# Nanobody mutations against a Halomicrobium zhouii blue copper domain

A loop phenylalanine, flanked by a histidine and a leucine, marks the site on this target, a blue (type 1) copper domain-containing protein from Halomicrobium zhouii. All structures and outcomes here are predictions from models, untested at the bench.

Target sequence: MAGCGGGGSSEPQGEVTAEVTLTEDEAFDPLRVHVAEGEAVRWINETGERRTVRANTEVDGSNEWELDLAIEAGETGAHTFQSSGVYSYHDAQDTHFLMCGAVAVGDTSEDDVGSLPCE

Starting nanobody: QVQLVESGGGLVQAGGSLRLSCAASGSIFSAWSTGWYRQAPGKQRELVAAITNNGFKIYADSVKGRFTISRDNAKNTVYLQMNSLKPGDTAVYYCNLGERVRNGIVDYWGQGTQVTVSS

Predicted complex (target, then binder):
């Protein structure tokens, strides 16, 4: 009797195909990246302190989305994107929105990402 | 060295208006972003509104539709127009400016200006 149908996590982790570094000089590098639908971005926290990657849907052209990804110093975090579009974010501790970035997903290219608040 | 001088606070009746100004003195040679924070007695300092170097505006939910942030880059000055004031808006309002420099973000805070809204 095979009975262990698994309700695992409701959102499978996609293949990581892009990486973004939170740099010691307080920036997301690169500023813009692209992944295909179903693929993931990995953030690497090199700032020496805990940082949080937070969705910022107030940026024109960004899809509505939610993210509040806390990453300890020296650690990484990842998020899988399912739908085409632009997904803008910032560092939650940045009180001036000078530390931000965006992910272009699927049919959207990095060139389709407009001006960002931190530019 | 940048110094911030807030002005425009005071005592006002509920339903009234005030306009806060924050003038940055000193030399600013790079991109800067600014905002207003407030702190009521016994509470944490909270974001009220921010305006970025390239004109993005972000407002706390509690002030949307009542407060308007703007900036005059020629004068290195940011303004907060506060309409339809409520007693719950009573706080010390702080101007905050972030400047991108070679090695990160430099953070400046003003001394604060008291806003008191009476019933």

Residues are numbered sequentially along each chain, not by an antibody scheme. Every mutation is in the binder, and each mutant is built on and compared with the reference, the best design so far.

## 1. Ile105Val

Ile105 in CDR3 rests against target Glu26 and Leu98, its backbone hydrogen-bonded to Glu26. Predicted affinity falls with valine, so the starting design remains the reference. The mutant has no reliable pose, though a shorter side chain may pack less well.

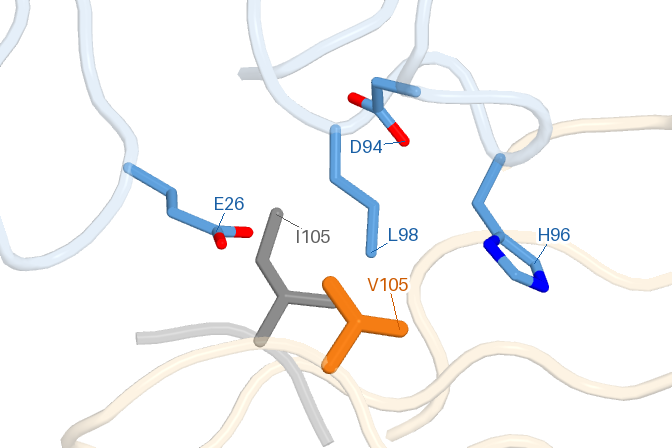
Ile105Val, with the old side chain gray, the new one orange, and target Glu26, Asp94, His96 and Leu98 blue. Dashes in these pictures mark polar contacts in a single prediction; the discussion ignores those that don't recur across predictions.

## 2. Thr52Asn+Tyr59His

In CDR2, Thr52 touches target Phe97 and Pro117, while Tyr59 has no lasting contact. The modelled interface improves greatly, and this mutant becomes the reference.

Asn52 stays against Phe97 and hydrogen-bonds to the Pro117 backbone, while His59 bonds to target Glu58 through backbone and side chain. The binder shifts, bringing its Trp32 onto target Leu98 and the His96 backbone, although its Ser33 and Tyr37 lose bonds to the target backbone. The new polar contacts probably help, but neither mutation can be credited alone.

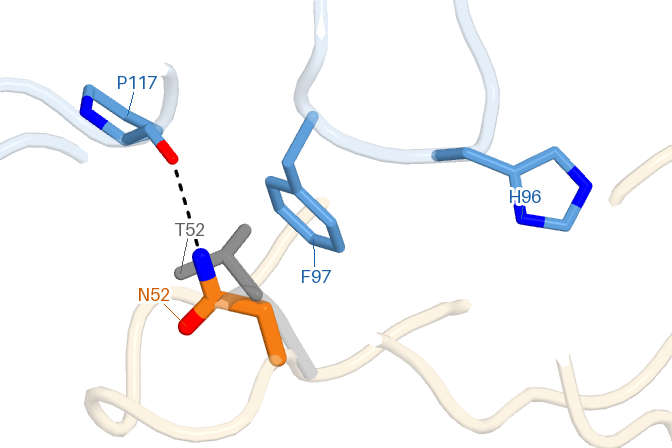
Thr52Asn beside target His96, Phe97 and Pro117.

## 3. Lys57Thr+Ile58Arg

Lys57 in CDR2 only grazes target Glu58 and Phe97, and Ile58 lies against His90 and Phe97. Predicted affinity rises, and both mutations carry forward.

Thr57 hydrogen-bonds to Glu58. Arg58 keeps the packing and bonds to the backbone of target Ala92 and Asp94. Arginine's long stem and hydrogen-donating tip plausibly suit this spot well enough to offset the like charge of nearby target Arg54.

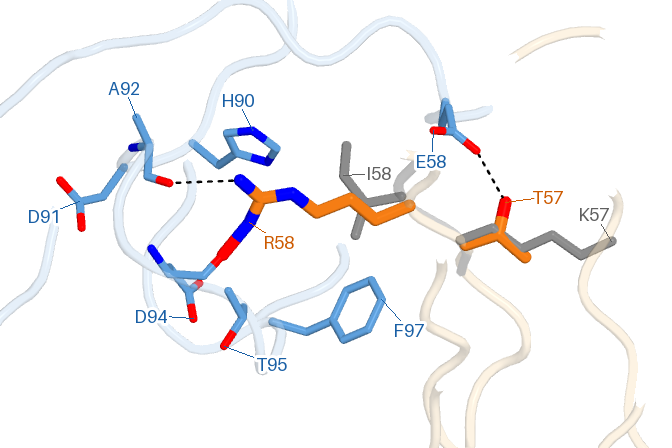
Lys57Thr+Ile58Arg among target Glu58, His90, Ala92, Asp94 and Phe97.

## 4. Phe56Tyr+Gly98Arg

Phe56 in CDR2 nestles among target Val59, Phe97, Ser115, Leu116 and Pro117, while Gly98 in CDR3 skims His96. The mutant scores far below the reference.

Tyr56 bonds to the Ser115 backbone but leaves Phe97. Arg98 bonds to His96, which loses binder Asp107, and bonds from binder Thr57 and the His59 backbone to target Glu58 vanish. The added bulk may displace better contacts than it creates.

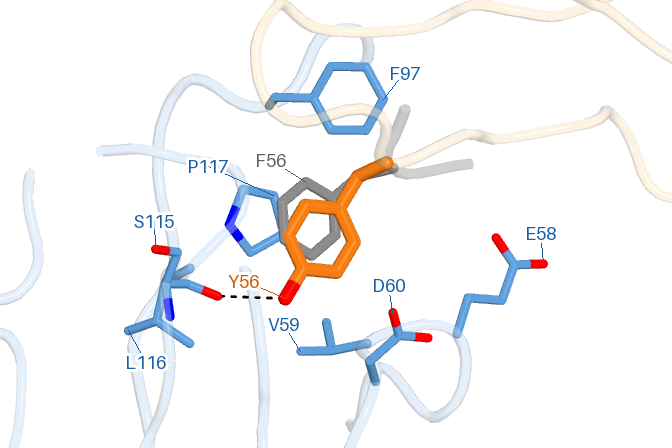
Phe56Tyr with target Val59, Phe97, Ser115, Leu116 and Pro117.

## 5. Asn52Trp+Ile105Ser

Asn52 touches target Phe97 and bonds to the Pro117 backbone; Ile105 now covers target His96 and Leu98. The pair is predicted to diminish binding sharply. No dependable pose emerges, but tryptophan may be too large here, and serine offers little nonpolar surface.

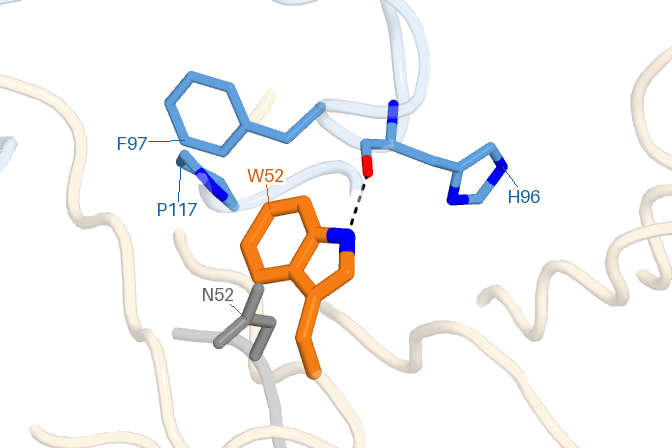
Asn52Trp near target His96, Phe97 and Pro117.

## 6. Asn52Ser+Arg58Ile

Both original residues bond to target backbone, Asn52 at Pro117 and Arg58 at Ala92 and Asp94. The modelled interface deteriorates badly. The replacements still touch target Phe97, but those bonds disappear, the binder moves and its Trp32 loses its hold. Packing alone seems unable to keep the arrangement.

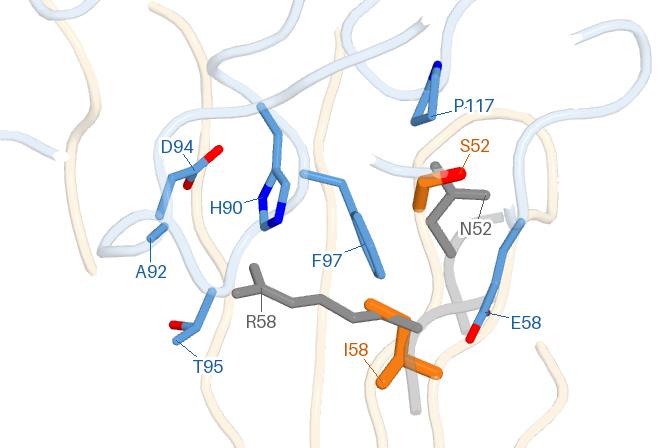
Asn52Ser+Arg58Ile with target His90, Ala92, Asp94, Phe97 and Pro117.

## 7. Thr57Leu+Arg58Val

Thr57 bonds to target Glu58, and Arg58 spans His90, Ala92, Asp94 and Phe97. Predicted affinity falls steeply. Leu57 hardly reaches the target, and Val58 keeps only Phe97. Neither side chain can hydrogen-bond, which likely explains the loss.

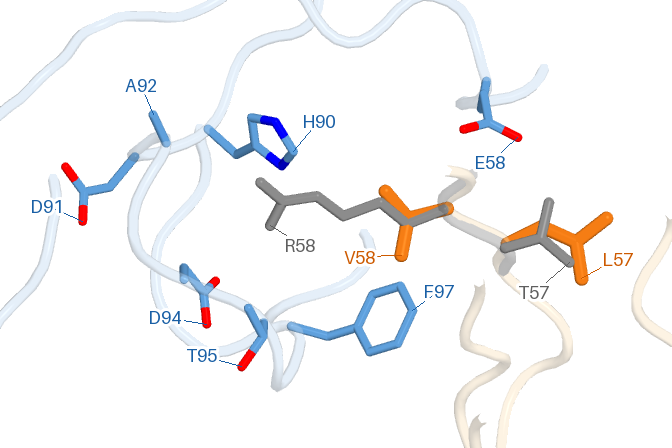
Thr57Leu+Arg58Val beside target Glu58, His90, Ala92, Asp94 and Phe97.

## 8. Gly98Asp+Asp107Trp

These CDR3 positions face target His96, which Gly98 brushes and Asp107 hydrogen-bonds. The result scores below the reference. Asp98 gains a bond to His96, but Trp107 scarcely meets it and binder Ser33 loses its own bond there. The new acid apparently fails to make up for the histidine's former partners.

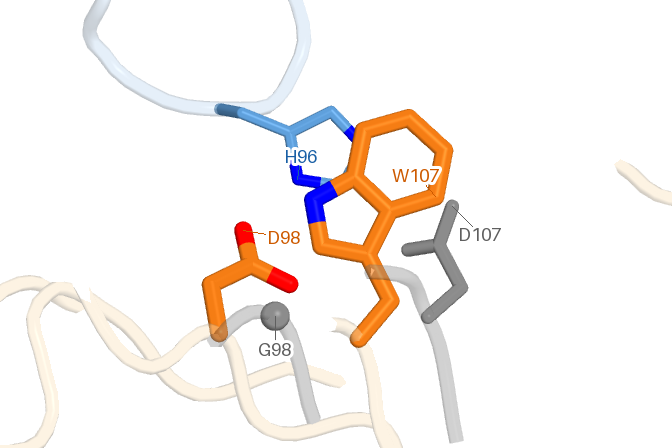
Gly98Asp+Asp107Trp around target His96.

## 9. Phe29Pro

Phe29 in CDR1 makes no consistent contact with the target. With proline, predicted affinity falls a long way, and the binder cannot be placed with confidence. Contacts do not explain this; proline may distort the loop that carries binder Trp32 and Ser33.

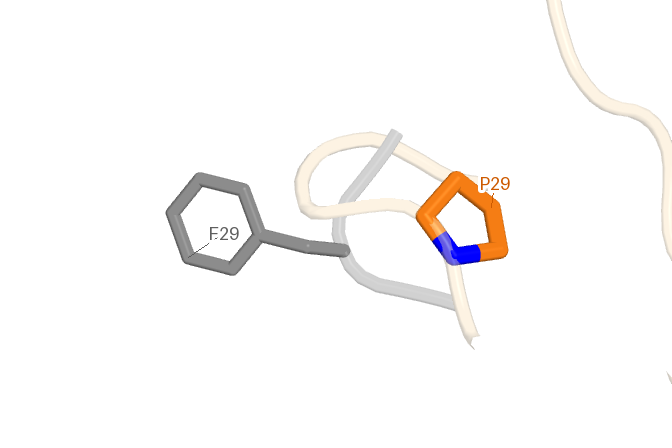
Phe29Pro laid onto the reference pose, with no target residue close enough to draw.

## 10. Arg100Gln+Asp107Val

In CDR3, Arg100 lightly touches target Leu98 and Cys118, while Asp107 bonds to His96. This mutant scores far below the reference, and its pose is uncertain. Valine cannot make the His96 bond, a plausible cause, though the change at 100 may contribute.

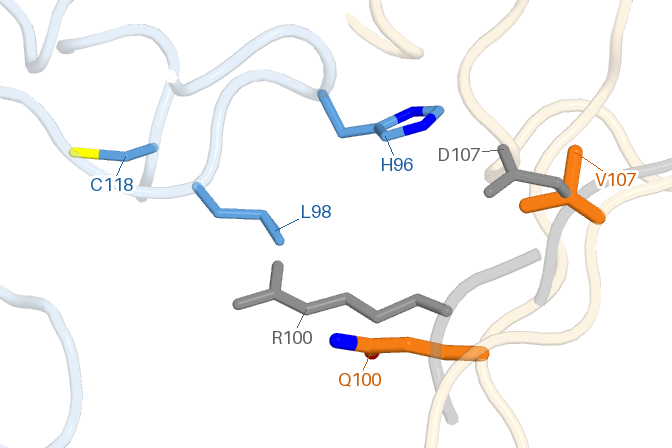
Arg100Gln+Asp107Val laid onto the reference pose, near target His96, Leu98 and Cys118.

## 11. Trp32Phe+Ala50Val

Trp32 in CDR1 bonds to the target His96 backbone and leans on Phe97 and Leu98; Ala50 in CDR2 also meets Phe97. The modelled interface deteriorates severely. Phe32 touches His96 and Leu98 but loses Phe97 and the bond, while Val50 stays on Phe97. The missing indole NH may matter, as may valine's extra bulk.

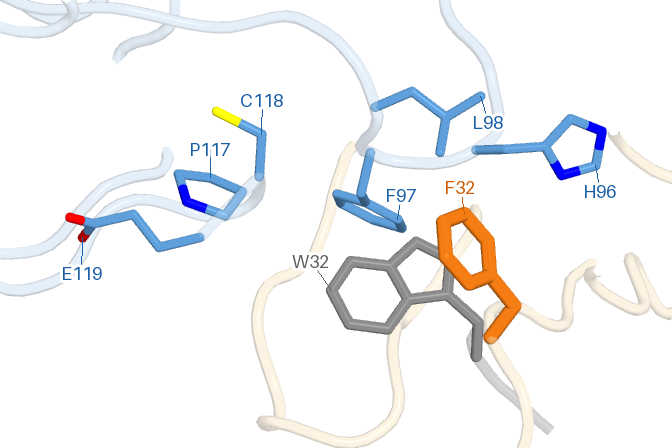
Trp32Phe with target His96, Phe97 and Leu98.

## 12. Phe56Asp+His59Phe

Phe56 sits in the target patch around Val59 and Pro117, and His59 bonds to Glu58. These mutations are predicted to diminish binding greatly, and leave no trustworthy pose. A charge probably suits that largely nonpolar patch poorly, and the Phe59 ring has no donor for glutamate.

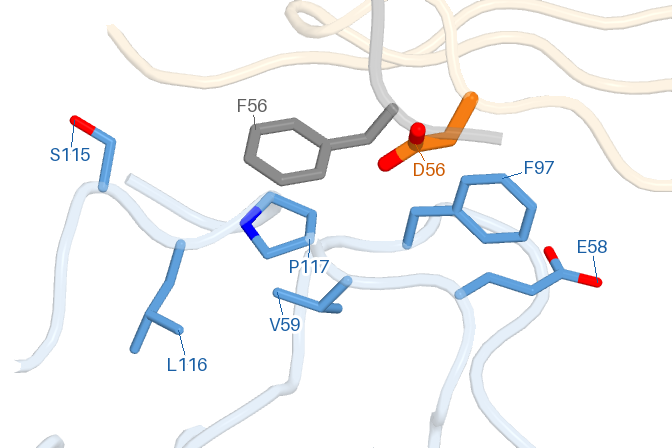
Phe56Asp among target Val59, Phe97, Ser115, Leu116 and Pro117.

## 13. Asn52Leu+Arg58Ile

Asn52 and Arg58 each combine contact with target Phe97 and bonding to target backbone. Predicted affinity falls heavily. In a shifted pose, Leu52 touches only target Pro117 and Ile58 only Phe97, while binder Tyr37 loses its bond to target Thr95. This again suggests that the polar side chains hold the binder in register.

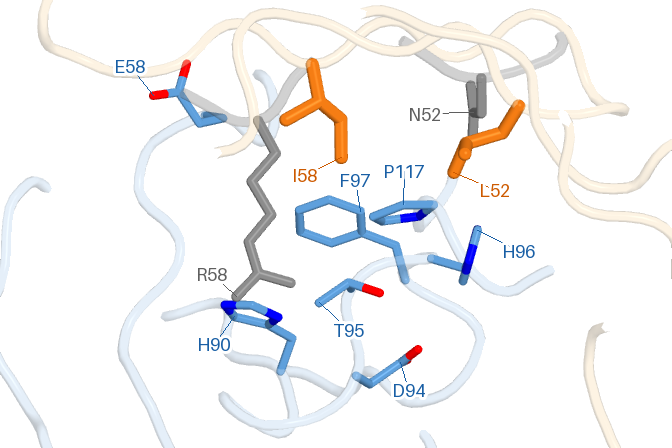
Asn52Leu+Arg58Ile near target His90, Asp94, Phe97 and Pro117.

## 14. Gly98Arg

Gly98 makes only glancing contact with target His96. Arginine alone scores far below the reference and yields no settled pose. Room may be limited here, which would fit mutants 4 and 8, where this position also gains a side chain.

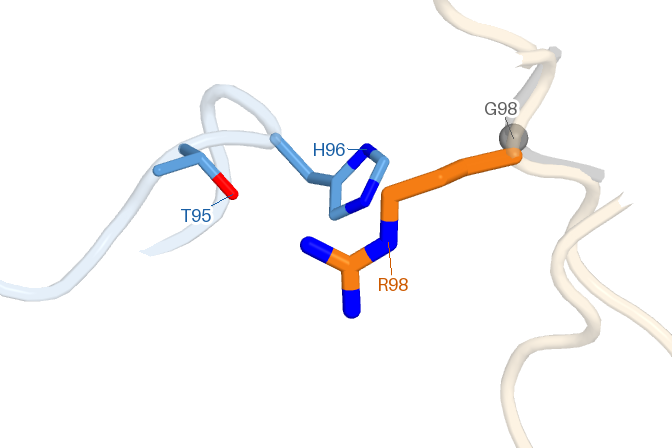
Gly98Arg laid onto the reference pose, beside target Thr95 and His96.

## 15. Ser33His+Phe56Met

Ser33 in CDR1 bonds to target His96 and touches Phe97, while Phe56 bridges Val59, Phe97 and the stretch from Ser115 to Pro117. A large fall in predicted affinity follows, with the binder's placement unresolved. Histidine may crowd the target loop, and flexible methionine may be a poor substitute for a flat ring.

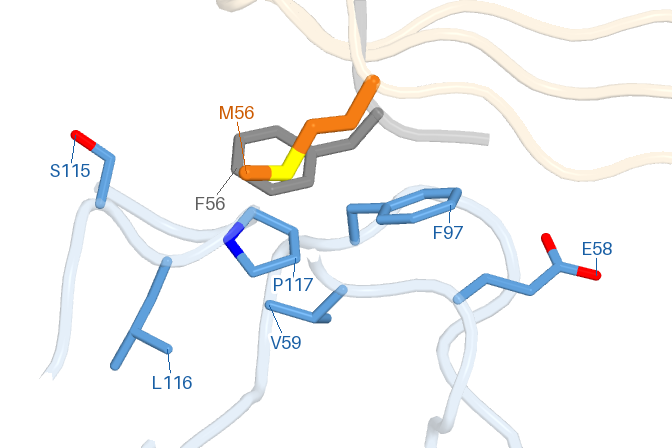
Phe56Met with target Val59, Phe97, Ser115, Leu116 and Pro117.

## 16. Thr34Arg

Thr34 in CDR1 has no persistent contact with the target. Arginine is predicted to boost binding and joins the reference. It makes no stable contact either, and binder Trp32 loses its packing against target Leu98, so the contacts leave this gain unexplained.

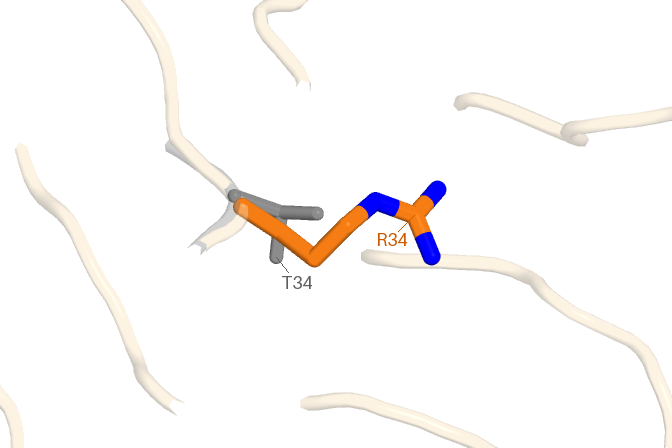
Thr34Arg, with no target residue near enough to draw.

## 17. Arg58Ile+His59Tyr

These mutations restore starting residues where Arg58 bonds to target Ala92 and Asp94, and His59 to Glu58. The modelled interface deteriorates greatly. Ile58 touches only target Phe97, Tyr59 disengages, and binder Thr57 also releases Glu58. The neighbouring CDR2 residues appear to support one another.

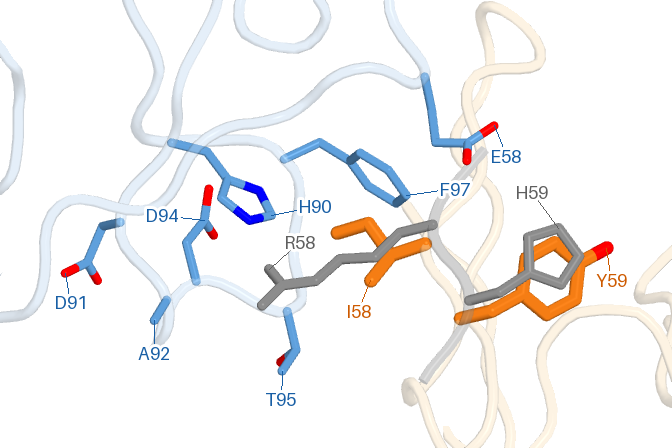
Arg58Ile+His59Tyr among target Glu58, His90, Ala92, Asp94 and Phe97.

## 18. Thr57Asp+Asp107Ser

Thr57 hydrogen-bonds to target Glu58, and Asp107 to target His96. The mutant scores far below the reference. Asp57 puts a negative charge beside Glu58, and Ser107 hardly reaches His96. Repulsion and lost bonds probably outweigh new packing by binder Lys64 and Arg100.

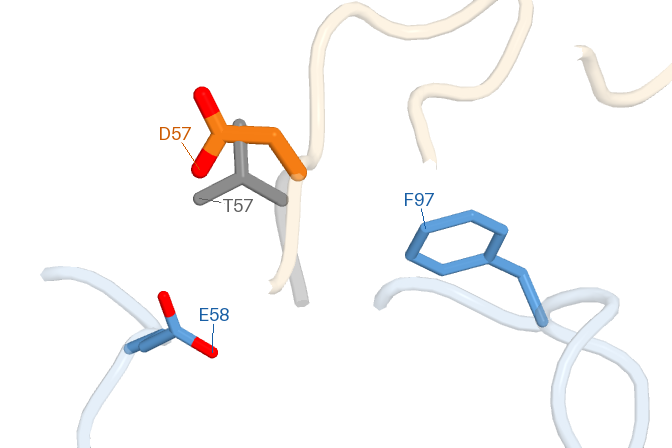
Thr57Asp beside target Glu58 and Phe97.

## The best design and what the target favors

The best design carries Thr34Arg+Thr52Asn+Lys57Thr+Ile58Arg+Tyr59His. It scores far above the starting nanobody, and its interface is confidently predicted.

Final sequence: QVQLVESGGGLVQAGGSLRLSCAASGSIFSAWSRGWYRQAPGKQRELVAAINNNGFTRHADSVKGRFTISRDNAKNTVYLQMNSLKPGDTAVYYCNLGERVRNGIVDYWGQGTQVTVSS

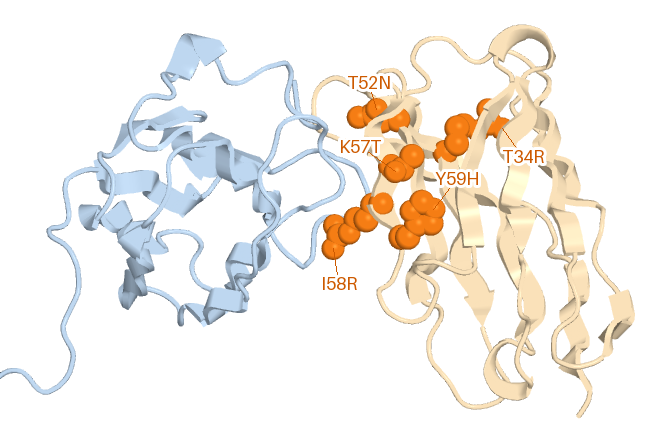
The whole final complex, with the target pale blue, the binder pale orange and side chains that differ from the start as orange spheres.

The predictions favor a binder that surrounds target Phe97, using aromatic Trp32 and Phe56 alongside small Ser33 and Ala50. Target His96 takes hydrogen bonds from binder Trp32, Ser33 and Asp107, with Ile105 as nonpolar cover, while framework Tyr37 and Leu47 meet target Thr95.

In CDR2, the models prefer hydrogen-bond donors: Asn52, Asn54 and Arg58 for the target backbone, and Thr57 and His59 for target Glu58. Arg34 in CDR1 is favored for no evident structural reason.

The predictions argue against arginine at binder position 98, proline at 29 and valine at 105. Less directly, since the evidence comes from paired mutations, they also disfavor acids at 56 or 57, nonpolar replacements at 52 or 57 to 59, and giving up Asp107.